# Designing an antibody Fv against a cupin family protein

The target is a quercetin dioxygenase-like cupin family protein from Actinomycetes.

Target sequence: MDKKSLTAVARQQLKLAATATSGRSSQTLYGGHTHSLRQTVIALTAGQSLAEHENPGEATLQVLTGTLTVISGVNEWKGSPGDLLVVPAARHSVKAIDDVVFLLTVAK

Starting Fv, numbered sequentially along each chain: VH: QVQLVQSGAEVKKPGSSVKVSCKASGGTLKGYYVHWVRQAPGQGLEWMGEIDTTYGVVDYNQRFKGRVTITADESTSTAYMELSSLRSEDTAVYYCARDYDPDIGGVMGIWGQGTLVTVSS VL: DIVMTQTPLSLSVTPGQPASISCRSSQSLLAINGKTYVHWYLQKPGQSPQLLIYEASNRYSGVPDRFSGSGSGTDFTLKISRVEAEDVGVYYCMQSVEWPFTFGQGTKLEIK

A model of the two together, with the target as the first chain:
Amino acid sequence: MDKKSLTAVARQQLKLAATATSGRSSQTLYGGHTHSLRQTVIALTAGQSLAEHENPGEATLQVLTGTLTVISGVNEWKGSPGDLLVVPAARHSVKAIDDVVFLLTVAK
Amino acid sequence: QVQLVQSGAEVKKPGSSVKVSCKASGGTLKGYYVHWVRQAPGQGLEWMGEIDTTYGVVDYNQRFKGRVTITADESTSTAYMELSSLRSEDTAVYYCARDYDPDIGGVMGIWGQGTLVTVSS
Amino acid sequence: DIVMTQTPLSLSVTPGQPASISCRSSQSLLAINGKTYVHWYLQKPGQSPQLLIYEASNRYSGVPDRFSGSGSGTDFTLKISRVEAEDVGVYYCMQSVEWPFTFGQGTKLEIK
Repeated sequence: MDKKSLTAVARQQLKLAATATSGRSSQTLYGGHTHSLRQTVIALTAGQSLAEHENPGEATLQVLTGTLTVISGVNEWKGSPGDLLVVPAARHSVKAIDDVVFLLTVAK
Repeated sequence: QVQLVQSGAEVKKPGSSVKVSCKASGGTLKGYYVHWVRQAPGQGLEWMGEIDTTYGVVDYNQRFKGRVTITADESTSTAYMELSSLRSEDTAVYYCARDYDPDIGGVMGIWGQGTLVTVSS
Repeated sequence: DIVMTQTPLSLSVTPGQPASISCRSSQSLLAINGKTYVHWYLQKPGQSPQLLIYEASNRYSGVPDRFSGSGSGTDFTLKISRVEAEDVGVYYCMQSVEWPFTFGQGTKLEIK
């Protein structure tokens, strides 16, 4: 049985994002092309965002540290640590309100 | 049919960086994985990493983590690979490749023409 | 990292004769979903690699039926039933079971 600490990974990814030119970093903890499920820890420094895209499958976003907003059209959903957001199917973007780390879970 | 068109050859000095572009024409990168593979002169193929263009998630070959950055721009259907702290052994042809089928990952069906990067003092 | 070992590294074949290339992995490539994530590429002189076989045995679109793939577990084979002049180049096997994806060393096929 493999075990990863989300707390430790979140800390590591935030440090990496802070030194990256893009202000972003990520680490896939479970997944690959042989799996239906993918879980990726993503860190964004304040003000950074993930580009707008459509969700082709099912996805959730679990906030580990910091705060973010998910934006789709005129709608907006704020996420704080401990929140789980169901990612909308429609086009959406993710923006860091402050330095944020979240777990993105995707099922195809 | 979709084609991947890469930026032109580059000559770089050790310690510098290079950024190679890979643009899809006649099709899209959206929803597919895009891979970067390099080939040193007279050598085999080495996988560098892949980007999930839906979410911007990148998984790197650990050999290059820390020096390589893979990105994509949805609006221009273009993927990028940037390699920093260049050394002479980074002299290679760099290929981008897109998965054949978004549901059958890791199967590089569409390849760019390659970009020669030469690192010399 | 999964090591992919190709044999032979070089092959010289008379036109019209068969050719066989072996690829062995350092661990099983059977995925939990029952598929085998081994793929074969051909790099013709001066060209980019091109996909021939995916998932051990499926021919990619446009690939002539003289190319076939087989194998499971750790042992995989690419066969060309009748080699033609256009088949010259370097053949690579590759696994996509786990990161990093890895290629074999390549097998150079020449016409005798």

All structures and binding effects here come from computation rather than measurement.

## Round 1

What does heavy-chain D59G do? It is predicted to diminish binding sharply, so the starting design stays. This CDR-H2 aspartate hydrogen-bonds to target T28. Glycine has no side chain to make that bond and may loosen the loop, but the mutant cannot be placed reliably enough to tell.

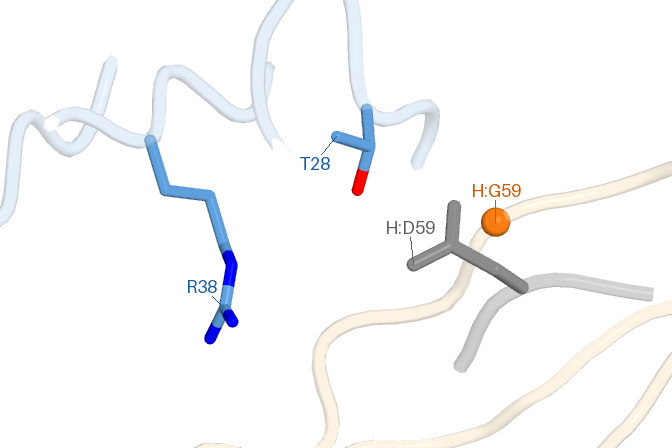
Heavy-chain D59G near target T28 and R38, with the old side chain gray, the new orange and target residues blue. Throughout, dashed lines are the polar contacts of just the one model drawn; a bond that most other predictions lack is treated as absent in the text.

## Round 2

How does heavy-chain Y55W fare in the same loop? Predicted affinity is higher, and the mutation is kept. Tyrosine lies against target H53, L104 and V106 and hydrogen-bonds to N55. Tryptophan gives up that bond but adds target L50, A59 and V87, while heavy-chain T54 settles against target H53. The larger ring probably fills this mostly hydrophobic pocket better.

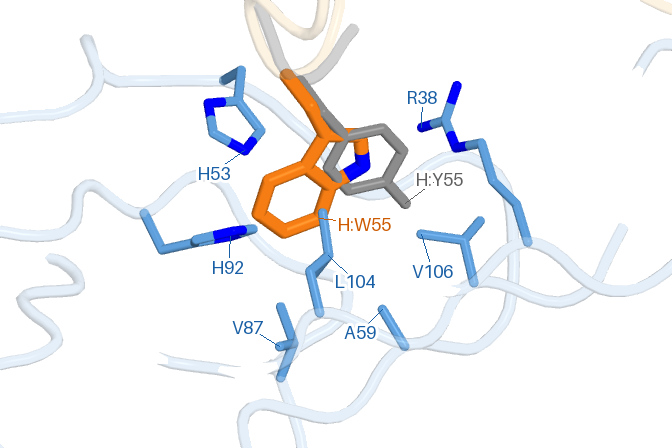
Heavy-chain Y55W among target H53, A59, V87, L104 and V106.

## Round 3

What if heavy-chain E50Q removes a charge from CDR-H2? Predicted affinity is lower than in the best design so far, so glutamate stays. Both side chains hydrogen-bond to target H33, but glutamine loses the packing against it, a loss that a new contact between heavy-chain V57 and target I42 apparently cannot offset.

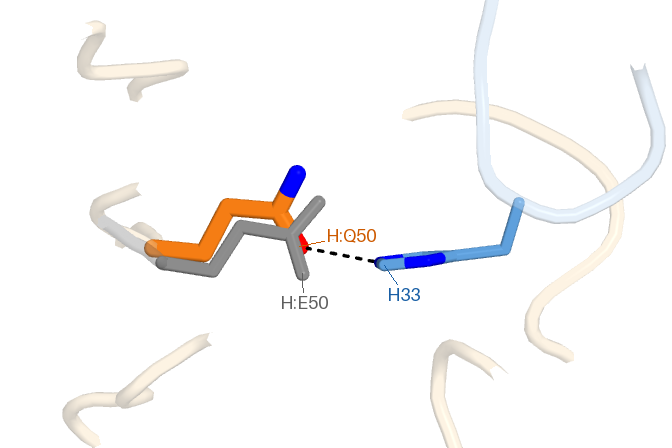
Heavy-chain E50Q beside target H33.

## Round 4

What follows from combining heavy-chain V57Y and G106Q with light-chain Y37N? Predicted affinity is far lower, and all are discarded. Beforehand, V57 rests on target T40, G106 grazes target H33, and Y37 contacts target H33 and T34, hydrogen-bonding to the histidine's backbone. Crowding or loss of the aromatic ring could be responsible, but there is no dependable model of the mutant complex.

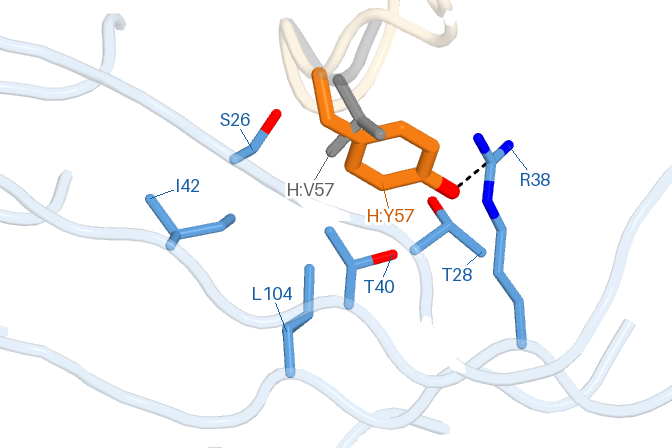
Heavy-chain V57Y near target R38, T40 and I42.

## Round 5

How does an amide compare with an acid in heavy-chain D52N? The swap is predicted to diminish binding and is dropped. Aspartate forms a salt bridge with target R38, whereas neutral asparagine holds no lasting contact, suggesting that the charge matters. Heavy-chain W55 also loses its packing against target V106, as does light-chain Y37 against target H33.

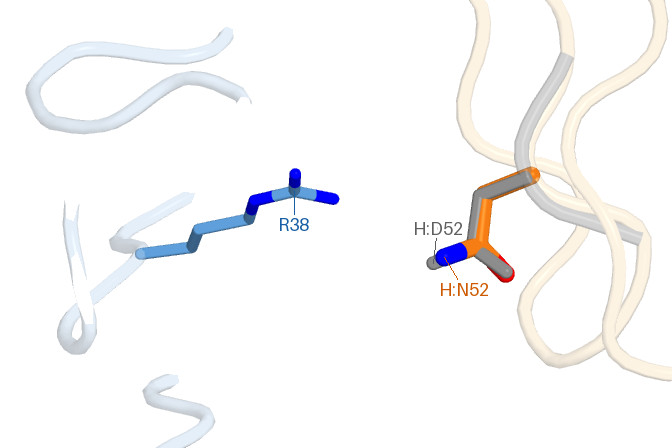
Heavy-chain D52N beside target R38.

## Round 6

What about light-chain V97I and W99Y, in CDR-L3? Predicted affinity is lower, and neither is kept. Isoleucine meets target T34 just as valine does. Tryptophan, however, covers target T28, G31 and G32, while tyrosine only brushes G31, G32 and H33. The smaller ring is the likelier cause, since glycines expose backbone that suits a broad, flat partner, but neither mutation is tested alone.

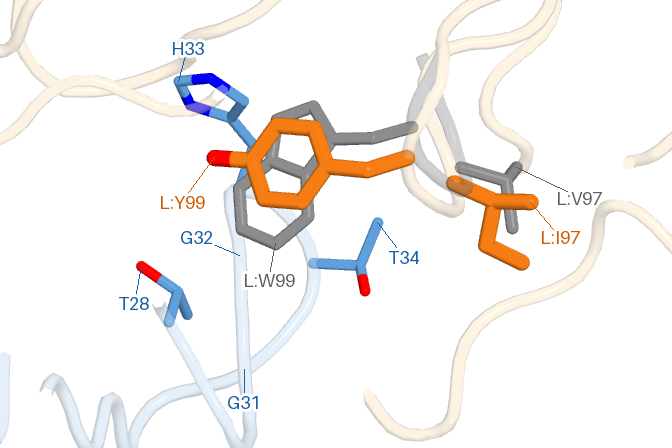
Light-chain W99Y and V97I near target T28 and G31 through T34.

## Round 7

What happens when heavy-chain G56E accompanies light-chain V97F? The pair is predicted to boost binding, and both join the best design so far. Where glycine has no steady partner, glutamate forms a salt bridge with target R24. Phenylalanine retains valine's contact with target T34. The new charge pair is a plausible explanation, though the larger ring may contribute.

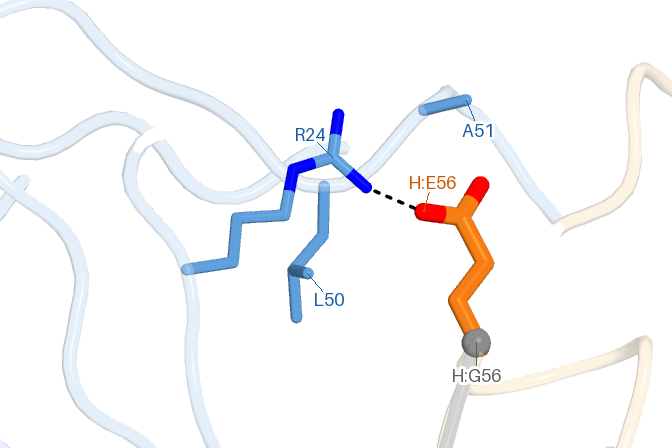
Heavy-chain G56E near target R24, L50 and A51.

## Round 8

Does heavy-chain I104L make a difference? Predicted affinity is about the same, and isoleucine stays. Neither isomer makes steady contact with the target from this CDR-H3 position, which may explain the indifference.

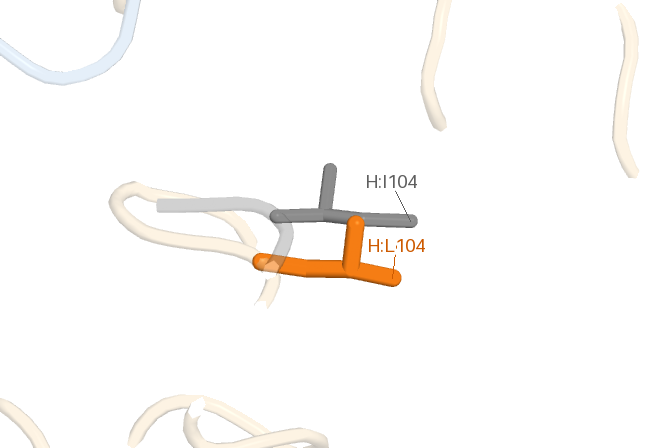
Heavy-chain I104L, with no target residue near enough to show.

## Round 9

And heavy-chain G105H, next door? It is predicted to diminish binding, so glycine remains. Histidine packs against target H33, which glycine only skims, so the contacts do not explain the loss. Perhaps the loop benefits from glycine's flexibility.

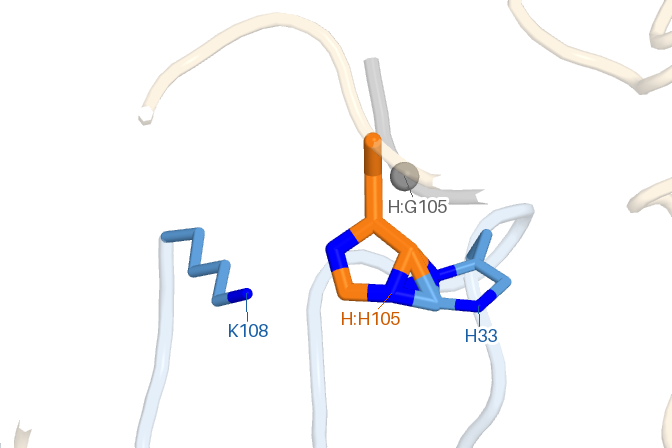
Heavy-chain G105H near target H33 and K108.

## Round 10

What does restoring tyrosine through heavy-chain W55Y do now? Predicted affinity is lower, and tryptophan stays. Tyrosine regains the hydrogen bond to target N55 and touches P56, but loses target A59 and V87. As in round 2, hydrophobic coverage seems worth more here than that bond.

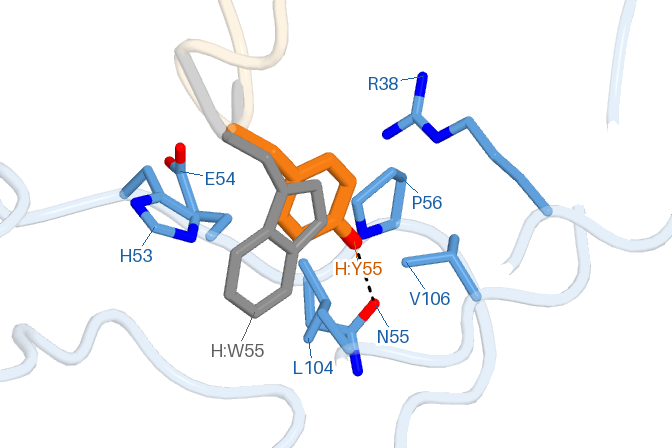
Heavy-chain W55Y among target H53, N55, P56, L104 and V106.

## Round 11

How do heavy-chain Y33H and G105S fare with light-chain A31L? They are predicted to diminish binding greatly and are set aside. The CDR-H1 tyrosine leans on target H33 and hydrogen-bonds to target R38; the shorter histidine scarcely reaches either. Heavy-chain E50 also loses its packing against target H33. These losses seem to outweigh serine's new hydrogen bond to that residue, while leucine preserves alanine's contact with target T34.

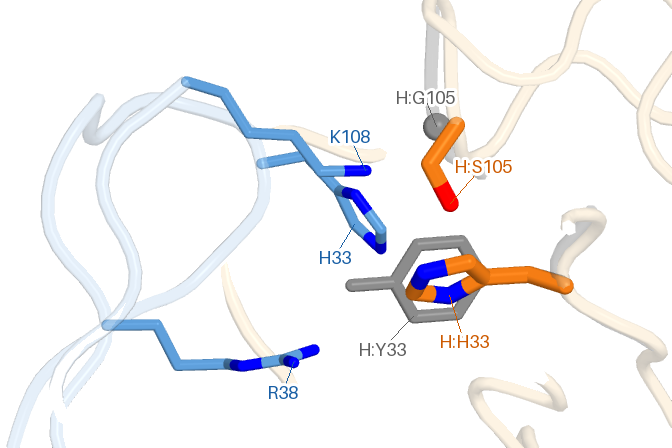
Heavy-chain Y33H and G105S near target H33, R38 and K108.

## Round 12

What comes of heavy-chain E56Y with light-chain A31Q? Predicted affinity is lower, so neither carries forward. Tyrosine trades the salt bridge for glancing contacts with target R24, L50 and A51, and heavy-chain W55 exchanges target A59 for L61. Glutamine adds hydrogen bonds to target T34, which makes the lost charge pair the more obvious suspect, though an unproven one.

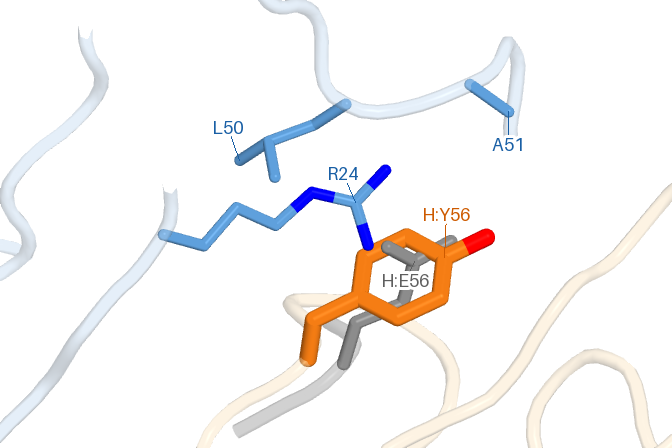
Heavy-chain E56Y near target R24, L50 and A51.

## Round 13

Where do heavy-chain E56G and I104L lead alongside light-chain F97V? Together they are predicted to diminish binding and are rejected. The salt bridge to target R24 disappears, and heavy-chain T54 loses its hold on target H53. Valine still meets target T34, and leucine finds no steady partner. Since I104L alone changes little, undoing round 7 probably accounts for the drop.

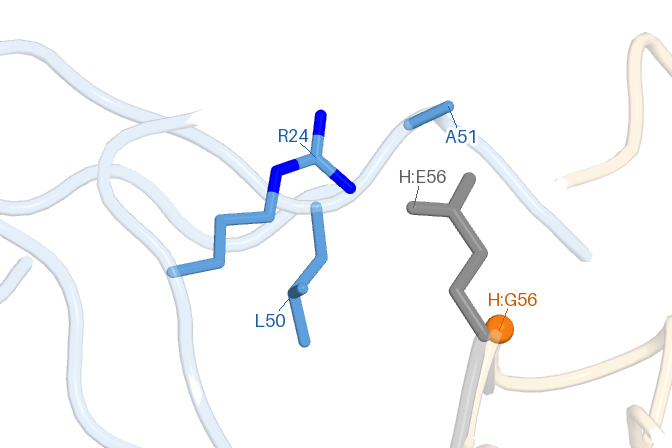
Heavy-chain E56G near target R24, L50 and A51.

## Round 14

What about heavy-chain Y100A in CDR-H3, with light-chain I32S and V38L in CDR-L1? Predicted affinity is higher, making this the best design so far. None of these positions steadily touches the target before or after, so contacts offer no explanation. An indirect effect on loop shape is possible, and no single mutation can take the credit.

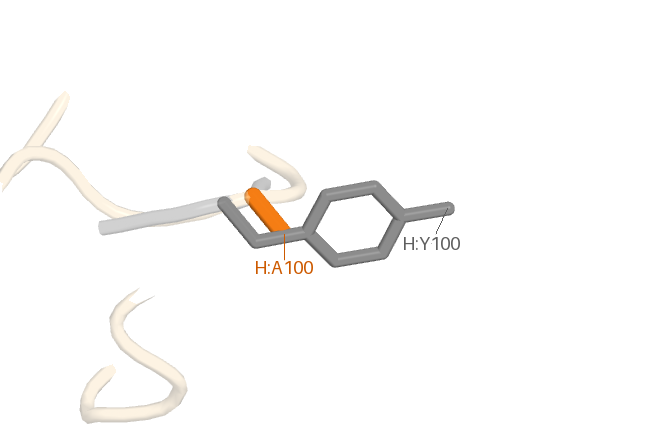
Heavy-chain Y100A, with no target residue close enough to draw.

## Round 15

How does the design respond to heavy-chain W55L and A100I with light-chain F97I? Its predicted affinity is much lower, and none is retained. Of the target pocket that tryptophan fills, leucine reaches only V106, and heavy-chain T54 loses target P56. Light-chain I97 keeps just a faint contact with target T34, while heavy-chain position 100 remains unengaged. The underfilled pocket is probably the main cost.

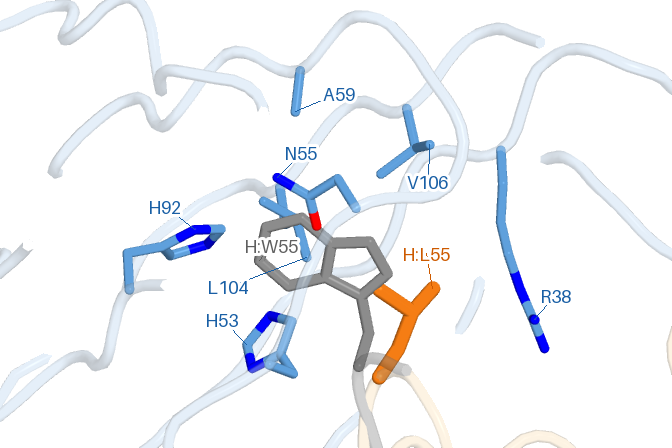
Heavy-chain W55L among target H53, A59, L104 and V106.

## Round 16

What is the effect of heavy-chain E56D with light-chain S96T? Predicted affinity is essentially unchanged, so the best design so far stands. Aspartate keeps the salt bridge to target R24, suggesting that charge matters more than length. Threonine grazes target T34 as well as the H33 that serine brushes, and heavy-chain P102 loses a backbone hydrogen bond to target K108.

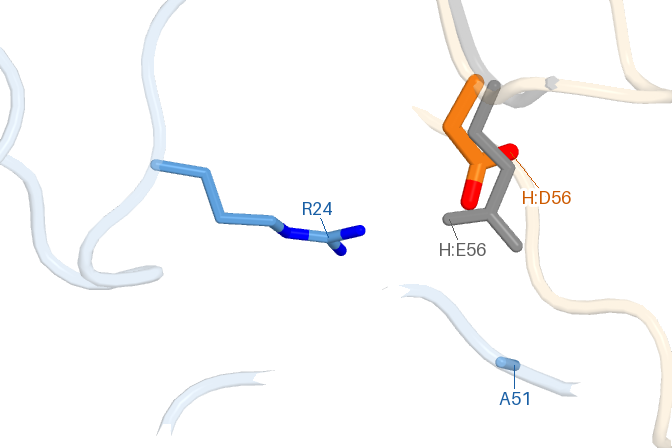
Heavy-chain E56D near target R24 and A51.

## Round 17

What do heavy-chain Y33L, V58D and D59N do together? They are predicted to diminish binding severely and are not adopted. Leucine still contacts target H33 but cannot make tyrosine's hydrogen bond to target R38. Heavy-chain E50 and D52 lose packing against those same residues, and heavy-chain P102 loses its bond to target K108. Aspartate gains a hydrogen bond to target S26 and asparagine keeps the one to target T28, apparently without compensating.

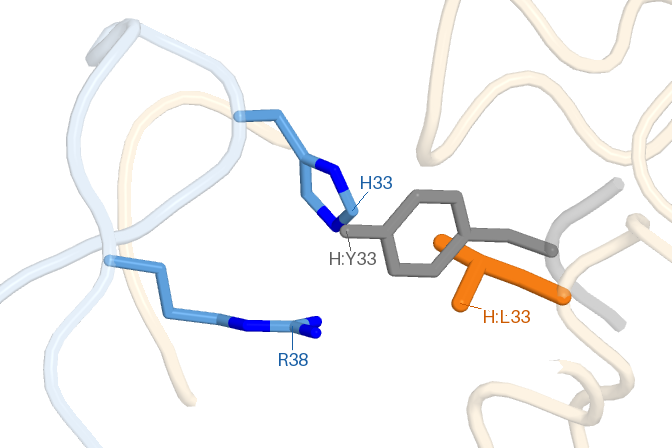
Heavy-chain Y33L beside target H33 and R38.

## What the target wants

The overall best design comes from round 14, with far higher predicted affinity than the start and a moderately confident modelled interface. It carries heavy-chain Y55W, G56E and Y100A, and light-chain I32S, V38L and V97F.

Final sequence: VH: QVQLVQSGAEVKKPGSSVKVSCKASGGTLKGYYVHWVRQAPGQGLEWMGEIDTTWEVVDYNQRFKGRVTITADESTSTAYMELSSLRSEDTAVYYCARDADPDIGGVMGIWGQGTLVTVSS VL: DIVMTQTPLSLSVTPGQPASISCRSSQSLLASNGKTYLHWYLQKPGQSPQLLIYEASNRYSGVPDRFSGSGSGTDFTLKISRVEAEDVGVYYCMQSFEWPFTFGQGTKLEIK

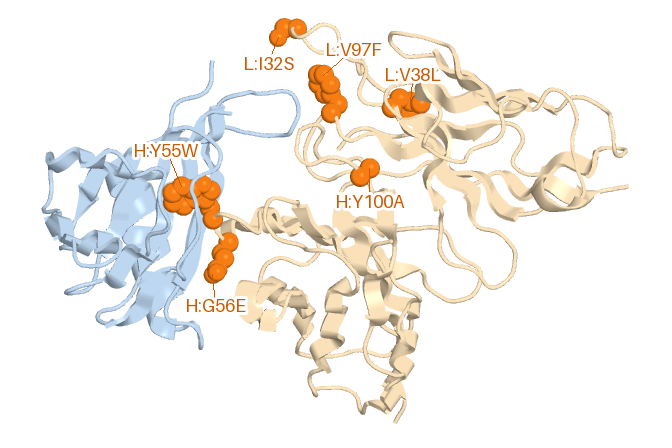
The final complex, with the target pale blue, the binder pale orange and side chains that differ from the start as orange spheres.

The predictions favor an interface built largely on CDR-H2. Heavy-chain position 55 does best with tryptophan, filling the pocket lined by target H53, A59, V87, L104 and V106. Around it, acidic side chains are preferred: heavy-chain E50 facing target H33, D52 facing target R38, and either acid at 56 facing target R24. Heavy-chain D59 supplies a hydrogen bond to target T28.

With less certainty, because the mutations come in groups, the predictions also favor aromatic rings against the target loop from G31 to T34: heavy-chain Y33, which also reaches target R38, and light-chain Y37, W99 and perhaps F97. They argue against shrinking these rings, neutralizing the acids, or placing histidine at heavy-chain 105. An extra hydrogen bond is not expected to make up for lost aromatic packing or a broken salt bridge.